Nanobody recognition of a PqqD family chaperone

A tyrosine on a beta strand distinguished this site on the target, a PqqD family chaperone of lasso peptide biosynthesis. The binder was a nanobody of 118 residues, numbered here sequentially along its chain. All structures and binding effects described below were predicted by computation, and none was measured.

Target sequence: MRLRDGVIAAETEYGTALLDMDSGKYWNLNPTGALVLRGLLEGATTAEIAGSLTEEYPVPAEEAERDVRELQEELAAAGLLIEREPSGRRRSS

Starting nanobody: QVQLQESGGGLVQAGGSLRLSCAASAAIFSFNVMGWYRQAPGKERAAAAAAFIGGVTAAADSVKGRFTISRDNAKNTVYLQMNSLKPEDTAVYYCAAWVEGGSGPGYWGQGTQVTVSS

Modelled complex:
Amino acid sequence: MRLRDGVIAAETEYGTALLDMDSGKYWNLNPTGALVLRGLLEGATTAEIAGSLTEEYPVPAEEAERDVRELQEELAAAGLLIEREPSGRRRSS
Amino acid sequence: QVQLQESGGGLVQAGGSLRLSCAASAAIFSFNVMGWYRQAPGKERAAAAAAFIGGVTAAADSVKGRFTISRDNAKNTVYLQMNSLKPEDTAVYYCAAWVEGGSGPGYWGQGTQVTVSS
Repeated sequence: MRLRDGVIAAETEYGTALLDMDSGKYWNLNPTGALVLRGLLEGATTAEIAGSLTEEYPVPAEEAERDVRELQEELAAAGLLIEREPSGRRRSS
Repeated sequence: QVQLQESGGGLVQAGGSLRLSCAASAAIFSFNVMGWYRQAPGKERAAAAAAFIGGVTAAADSVKGRFTISRDNAKNTVYLQMNSLKPEDTAVYYCAAWVEGGSGPGYWGQGTQVTVSS
């Protein structure tokens, strides 16, 4: 997964902020959300990210996996996060 | 009143430069993101550049490489350096502060006109 062109991420005191320059929308992710986003951008699987969550936070494994999928779906529905394309083609808007 | 105050707009020839300033109250300057929108004739207002309190900056693709945004925390001021100006950069430029919630900026300046002649 990767951020859509025009979406910018920055570290904040309490997690990660996302700004969509095209829509003007602004989002804050808390520390667990920031961990999930980092894993998604690094190409980790849902299970790998959920494992990282259970290592750092007191959450059940099943809940962690659901939280990862839900956040990924929410960010994609908001237009912030998209699938990586295979090598050889890039689009700009 | 909590206010954003723009300055530095005006008339400039193509290829020229301008620097816009936005002085903010301490309350507004504490927001994570401040920046500039612009509204060209017949267009919707669009984000031009943004600066996060932690130092990350961004510019829209149409101005990338020509516009540079910066923050001066000591002066509660955000700057927009505009170089290599083109007639299509003609717009009202607004200082803005983004408020969390995905609805766009919650605070706006009055706007300053930038006119680029060919």

That tyrosine, target Y26, initially formed a hydrogen bond with binder N32 and lay against binder V33, W98 and E100. Nearby, binder F52 covered a nonpolar patch on the target's strands. Each mutant was made from the best design so far, called the baseline, and compared with it.

1. V33M lengthened a CDR1 valine that rested on target Y26, and G102P replaced a CDR3 glycine that grazed target K25 and Y26. In their presence, predicted binding appeared diminished, and the baseline was kept. No reliable bound arrangement emerged. Crowding at the tyrosine or a stiffened loop could have been responsible.

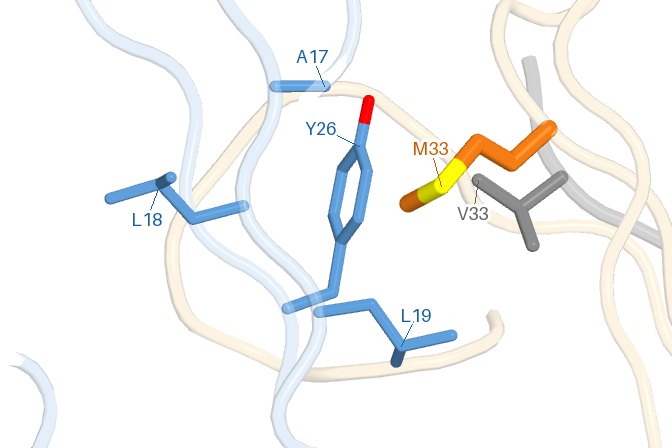
V33M is shown near target A17, L18, L19 and Y26, with the old side chain gray, the new one orange and target residues blue. Throughout, dashed lines are the polar contacts of just the one model drawn; only those that persist from model to model count as bonds in the text.

2. F52W enlarged the CDR2 ring covering target I8, A10, A17 and L19, while P105S replaced a CDR3 proline in faint contact with target G24. When these were applied, binding was expected to weaken, and neither was retained. The mutant's placement was uncertain, so a poor fit of the larger indole remained only a possibility.

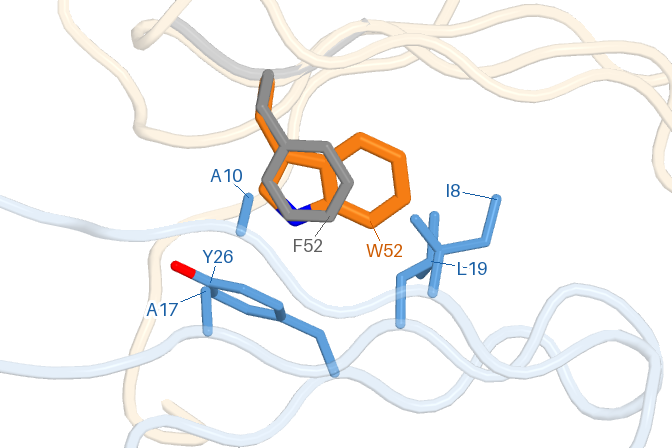
F52W is laid onto the baseline pose beside target I8, A10, A17, L19 and Y26.

3. The binder was changed by W98R, at a CDR3 tryptophan that lay on target L19 and Y26 and hydrogen-bonded to the backbone of target G24. What followed was a predicted impairment, and W98 stayed. Although the complex could not be modelled with confidence, a flexible, charged arginine was probably a poor substitute for a broad ring on this largely nonpolar surface.

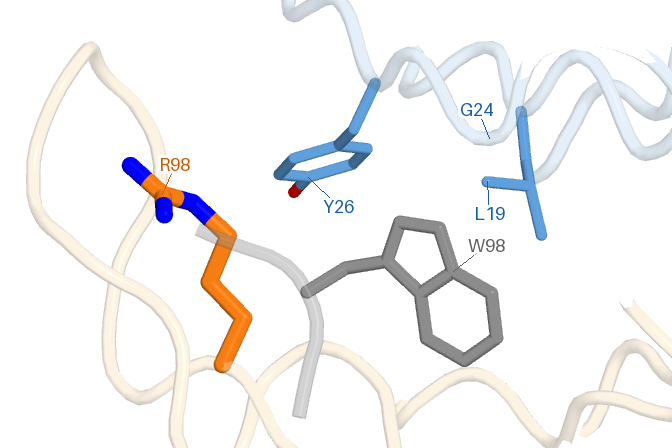
W98R is superimposed on the baseline pose with target L19, G24 and Y26.

4. G54N added an amide side chain at a CDR2 position with no consistent target contact. As a result, predicted affinity was gained, and this mutant became the baseline. N54 hydrogen-bonded to the backbone of target E11, plausibly anchoring the loop beside the nonpolar patch. Elsewhere, binder Y37 gained a hydrogen bond to the backbone of target G24, and binder A58 met target M21.

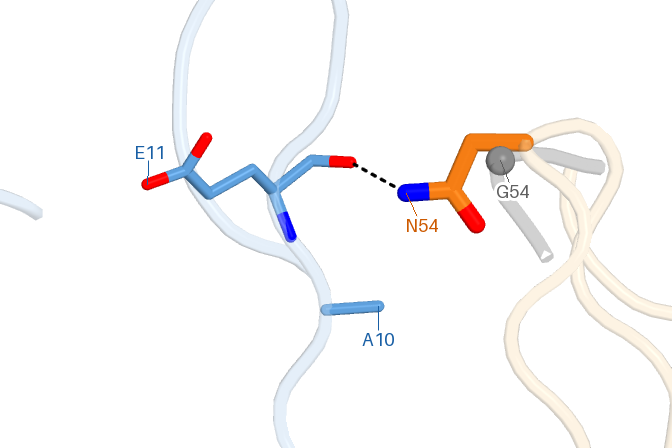
G54N is shown beside target A10 and E11.

5. A58S added a hydroxyl to a CDR2 alanine set against target I8 and M21, and E100T shortened a CDR3 glutamate lying along target Y26 and N28. Once this mutant was considered, binding was expected to fall far below the baseline, which stood. Its contacts could not be assigned reliably. A hydroxyl among nonpolar groups may have been costly, but the mutations were not separated.

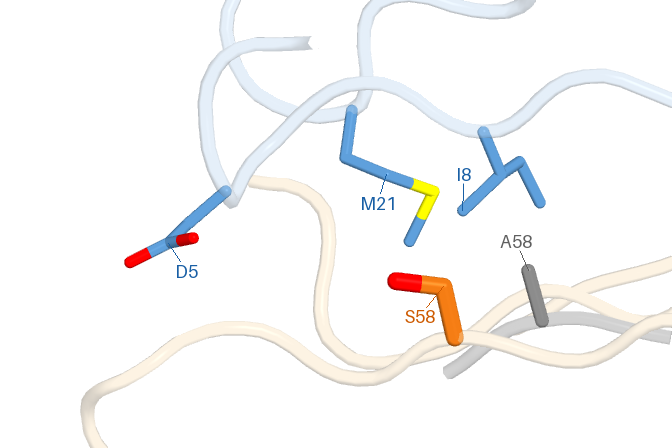
A58S is shown with target D5, I8 and M21.

6. F52P removed the ring over target I8, A10, A17 and L19, and A59G trimmed a CDR2 alanine that brushed target M21. Placed in the baseline, the pair shifted predicted binding very unfavorably and was dropped. No dependable pose was found. Proline offers much less surface than phenylalanine, and either mutation might also have disturbed the CDR2 backbone.

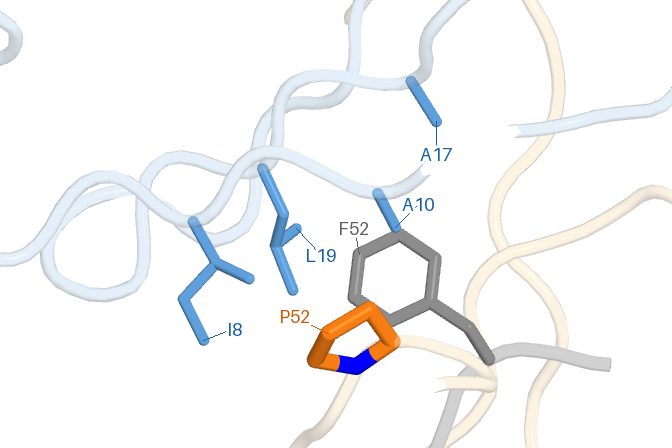
F52P is shown against target I8, A10, A17 and L19.

7. S103R replaced a CDR3 serine that lightly touched target S23 and K25. In its presence, modelled binding appeared diminished, leaving the baseline unchanged. The arginine only skimmed target G24, K25 and Y26. In this loop setting, it may have brought positive charge near the lysine without a compensating bond.

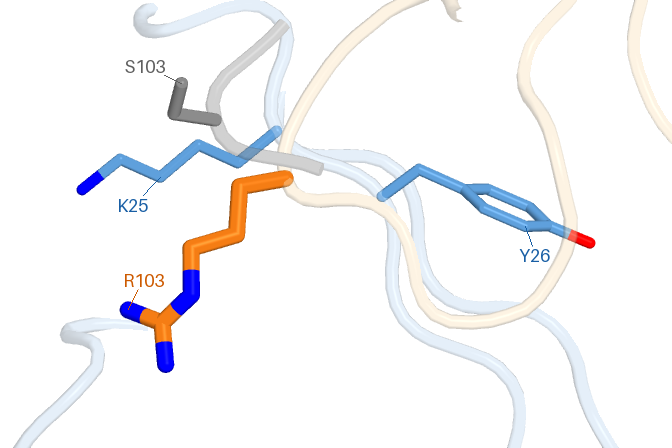
S103R is shown near target K25 and Y26.

8. G101N was combined with S103R in CDR3, where G101 had shared a backbone hydrogen bond with target Y26 and S103 had grazed target S23 and K25. When both were applied, binding was expected to strengthen greatly, and the pair entered the baseline. N101 lay against target W27 and hydrogen-bonded to the backbone of target N28, while the R103 backbone paired with that of target Y26. Binder N32 gained packing against target A17 and Y26. Binder Y37 lost its bond to target G24, and binder E100 its packing against target Y26 and N28. Since S103R alone had been unfavorable, G101N made the difference, perhaps by realigning the loop along the target strand. Whether it needed the arginine was not tested.

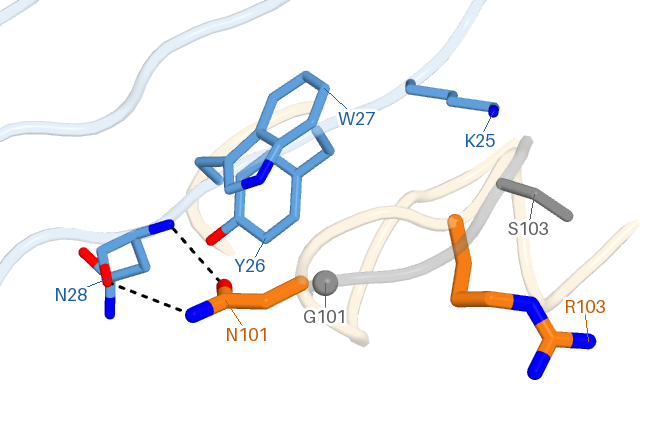
G101N and S103R are shown along target K25, Y26, W27 and N28.

9. The binder was changed by N54R, at the asparagine bonded to the backbone of target E11, and by E100Y, at a glutamate now scarcely touching target Y26. What followed was a predicted enhancement, and both were carried forward. R54 rested on target T12 and hydrogen-bonded to its backbone, whereas Y100 remained at the fringe of target Y26. The contacts suggested a benefit from arginine's longer reach, although no mutant isolated it.

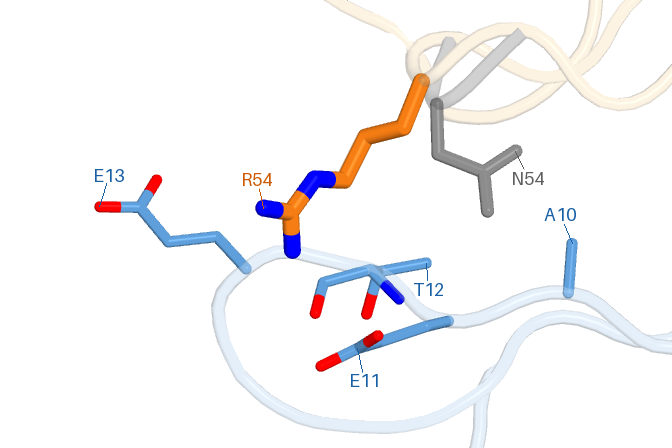
N54R is shown beside target A10, E11, T12 and E13.

10. F52P and A58S together altered the ring covering target I8, A10, A17 and L19 and the methyl group meeting target I8 and M21. As a result, much predicted affinity was lost, and the baseline held. The bound geometry was unresolved. Each mutation had appeared in another strongly unfavorable pair, consistent with a need for nonpolar cover here, but neither was examined alone.

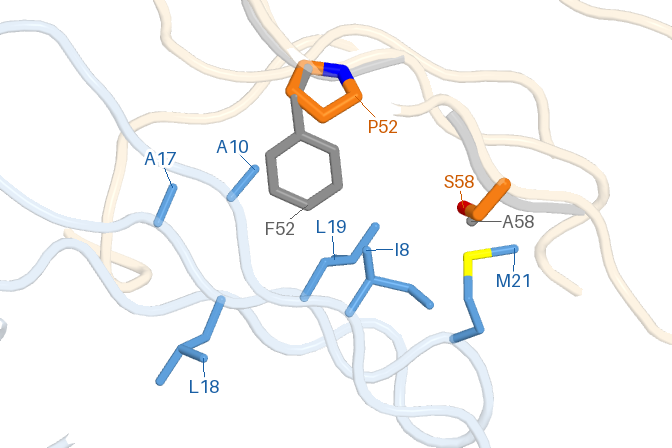
F52P and A58S are laid onto the baseline pose with target I8, A10, A17, L19 and M21.

11. R103W replaced the arginine whose backbone paired with target Y26, and P105N replaced the proline that brushed target G24. For this mutant, binding was expected to decrease sharply relative to the baseline, and it was set aside. W103 leaned on target W27 without the backbone bond, and N105 grazed target G24 and K25. Binder N101 lost its hold on target W27 and N28, and binder F52 left target L19. The indole may have displaced N101, at a cost not repaid by new packing of binder Y37 and W98 on target G24 and binder A47 on target M21.

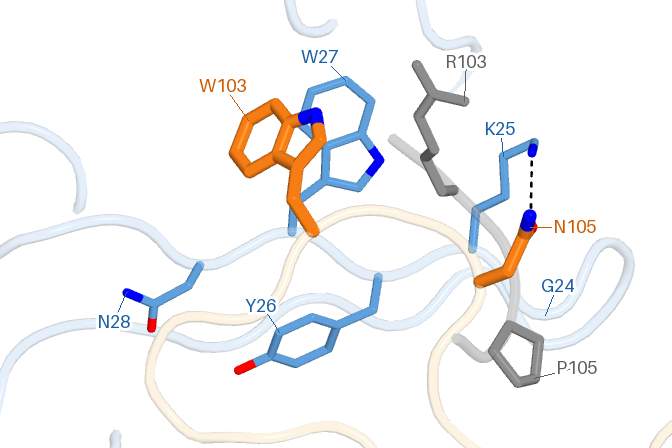
R103W and P105N are shown along target G24 to N28, with the earlier binder laid onto the new pose.

12. R103P put proline at the same position, where the binder's main chain bonded to that of target Y26. Placed in the baseline, it shifted computed binding unfavorably and was not kept. P103 merely skirted target S23, G24 and K25, and the bond disappeared, possibly because proline lacks an amide hydrogen and restricts the backbone. Binder R54 also lost its bond to target T12, although binder I53 gained packing there and binder A47 met target M21.

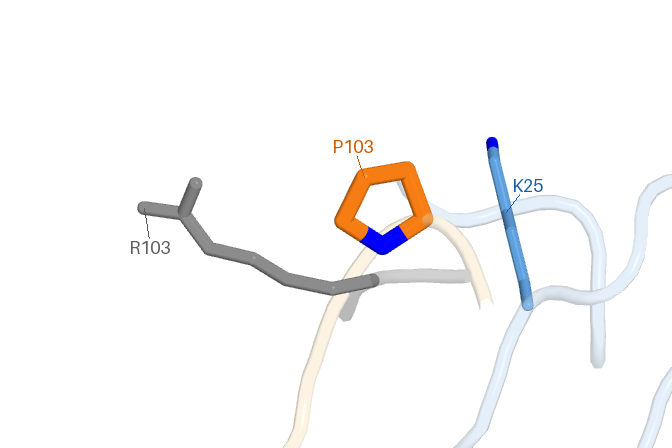
R103P is shown next to target K25.

13. G102H gave a side chain to a CDR3 glycine that also shared a backbone hydrogen bond with target Y26. In its presence, predicted binding appeared diminished, and glycine was retained. H102 preserved the bond and added packing against target W27, so the contacts did not explain the result. The loop may have preferred a conformation more accessible to glycine.

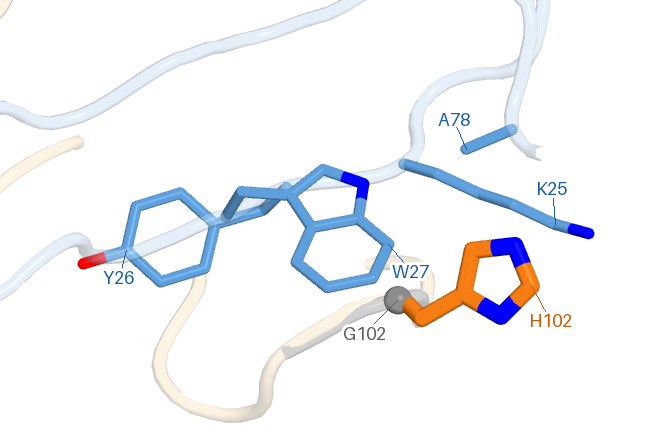
G102H is shown with target K25, Y26, W27 and A78.

14. Y100V and G104D altered CDR3 residues that made only glancing contact, the first with target Y26 and the second with target G24 and K25. When they were applied, binding was expected to weaken, and the baseline remained. Yet D104 lay against target K25 in a salt bridge, binder Y37 regained its bond to target G24, and V100 still brushed target Y26. The cost of dehydrating the charges or losing glycine's flexibility may have outweighed these gains.

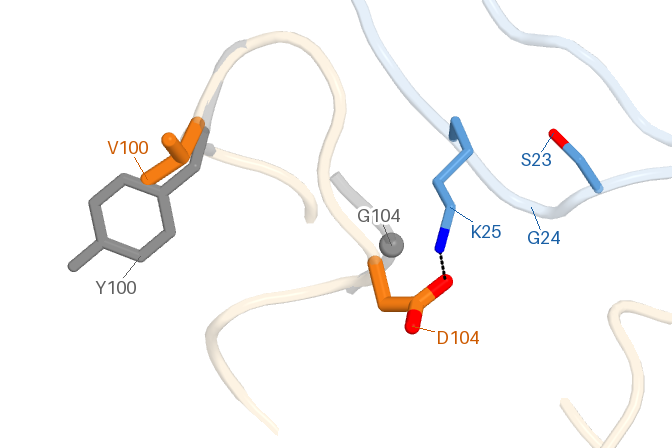
G104D and Y100V are shown with target S23, G24 and K25.

15. The binder was changed by V56F, at a CDR2 valine seated on target A10. What followed was a large predicted impairment, and valine stayed. F56 reached both target I8 and A10, while binder I53 and R54 gained packing against target T12 and E11, respectively. These added contacts did not account for the loss, though the bulky ring may have strained the fit of CDR2.

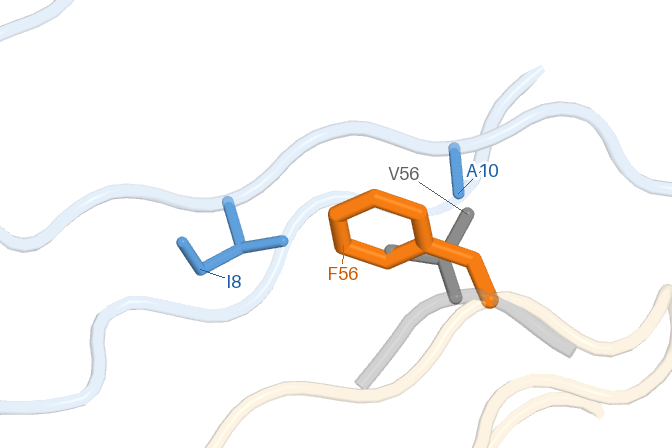
V56F is shown against target I8 and A10.

16. Y100A removed the ring that grazed target Y26, and N101Q lengthened the amide engaging target W27 and the backbone of target N28. As a result, predicted affinity was neither appreciably gained nor lost, and the baseline was kept. Q101 preserved both interactions and added packing against target N28, while A100 stayed in faint contact with target Y26. Either amide apparently served, and the ring seemed dispensable in this pairing.

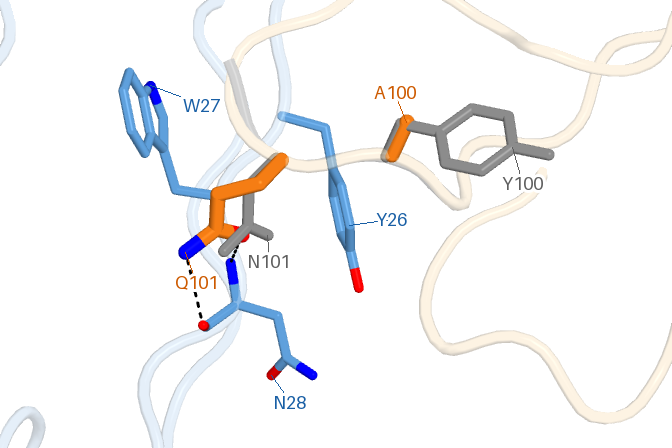
N101Q and Y100A are shown beside target Y26, W27 and N28.

17. Y100Q replaced the tyrosine at the margin of target Y26, and G102D replaced the glycine bonded to that residue's backbone. Once this mutant was considered, binding was expected to decrease greatly relative to the baseline, and it was discarded. No trustworthy arrangement was obtained. The earlier results with alanine at position 100 and histidine at position 102 cast suspicion on G102D, without isolating it.

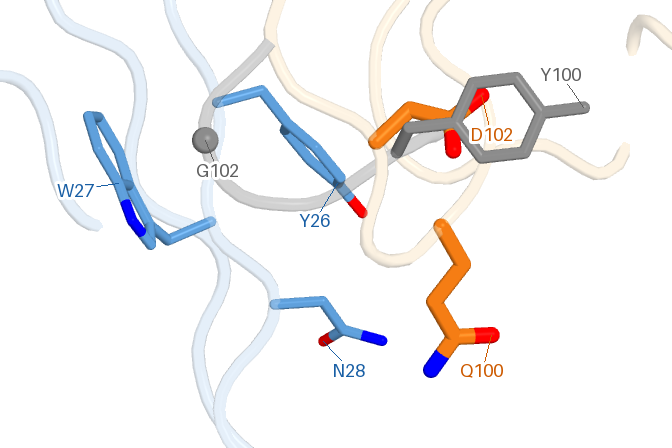
G102D and Y100Q are laid onto the baseline pose near target Y26, W27 and N28.

The best design overall was mutant 9, which differed from the start by G54R, E100Y, G101N and S103R. It was predicted to bind far better than the starting nanobody, and its interface was modelled with confidence.

Final nanobody: QVQLQESGGGLVQAGGSLRLSCAASAAIFSFNVMGWYRQAPGKERAAAAAAFIRGVTAAADSVKGRFTISRDNAKNTVYLQMNSLKPEDTAVYYCAAWVYNGRGPGYWGQGTQVTVSS

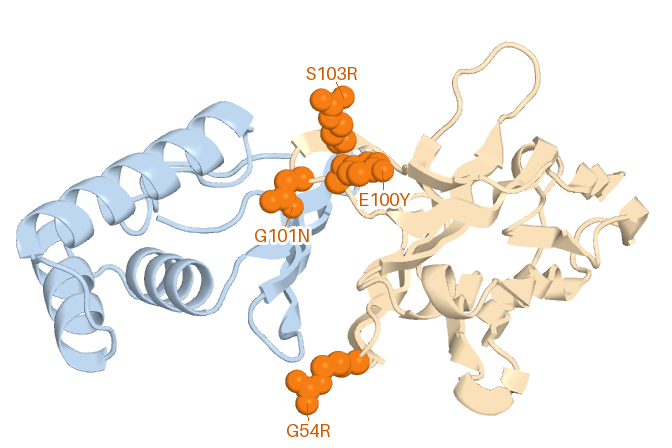
The whole final complex is shown with the target pale blue, the binder pale orange and the side chains that differ from the start as orange spheres.

The predictions favored a binder that combined closely fitted nonpolar cover with hydrogen bonds to the target's backbone. Over target I8, A10, A17, L19 and M21, the preferred binder residues were phenylalanine at 52, a compact valine at 56 and alanine at 58. Around target Y26, the interface rested on the binder's N32 amide, small nonpolar V33 and aromatic W98. Polar side chains able to reach the target backbone were favored at binder position 54, where arginine met target T12, and at 101, where asparagine or glutamine lay on target W27 and bonded to target N28. Binder G102 and R103 paired with target Y26 through their main chains, with the arginine favored only alongside an amide at 101. Position 100 appeared to contribute little direct contact.

The predictions disfavored arginine at binder position 98, a bulky ring at 56, and every mutant that replaced F52, A58 or G102, although several of those carried a second mutation. Mutants with proline or tryptophan at 103 lost that residue's backbone pairing and also fared worse. Extra contacts, even a salt bridge, did not by themselves ensure better predicted binding.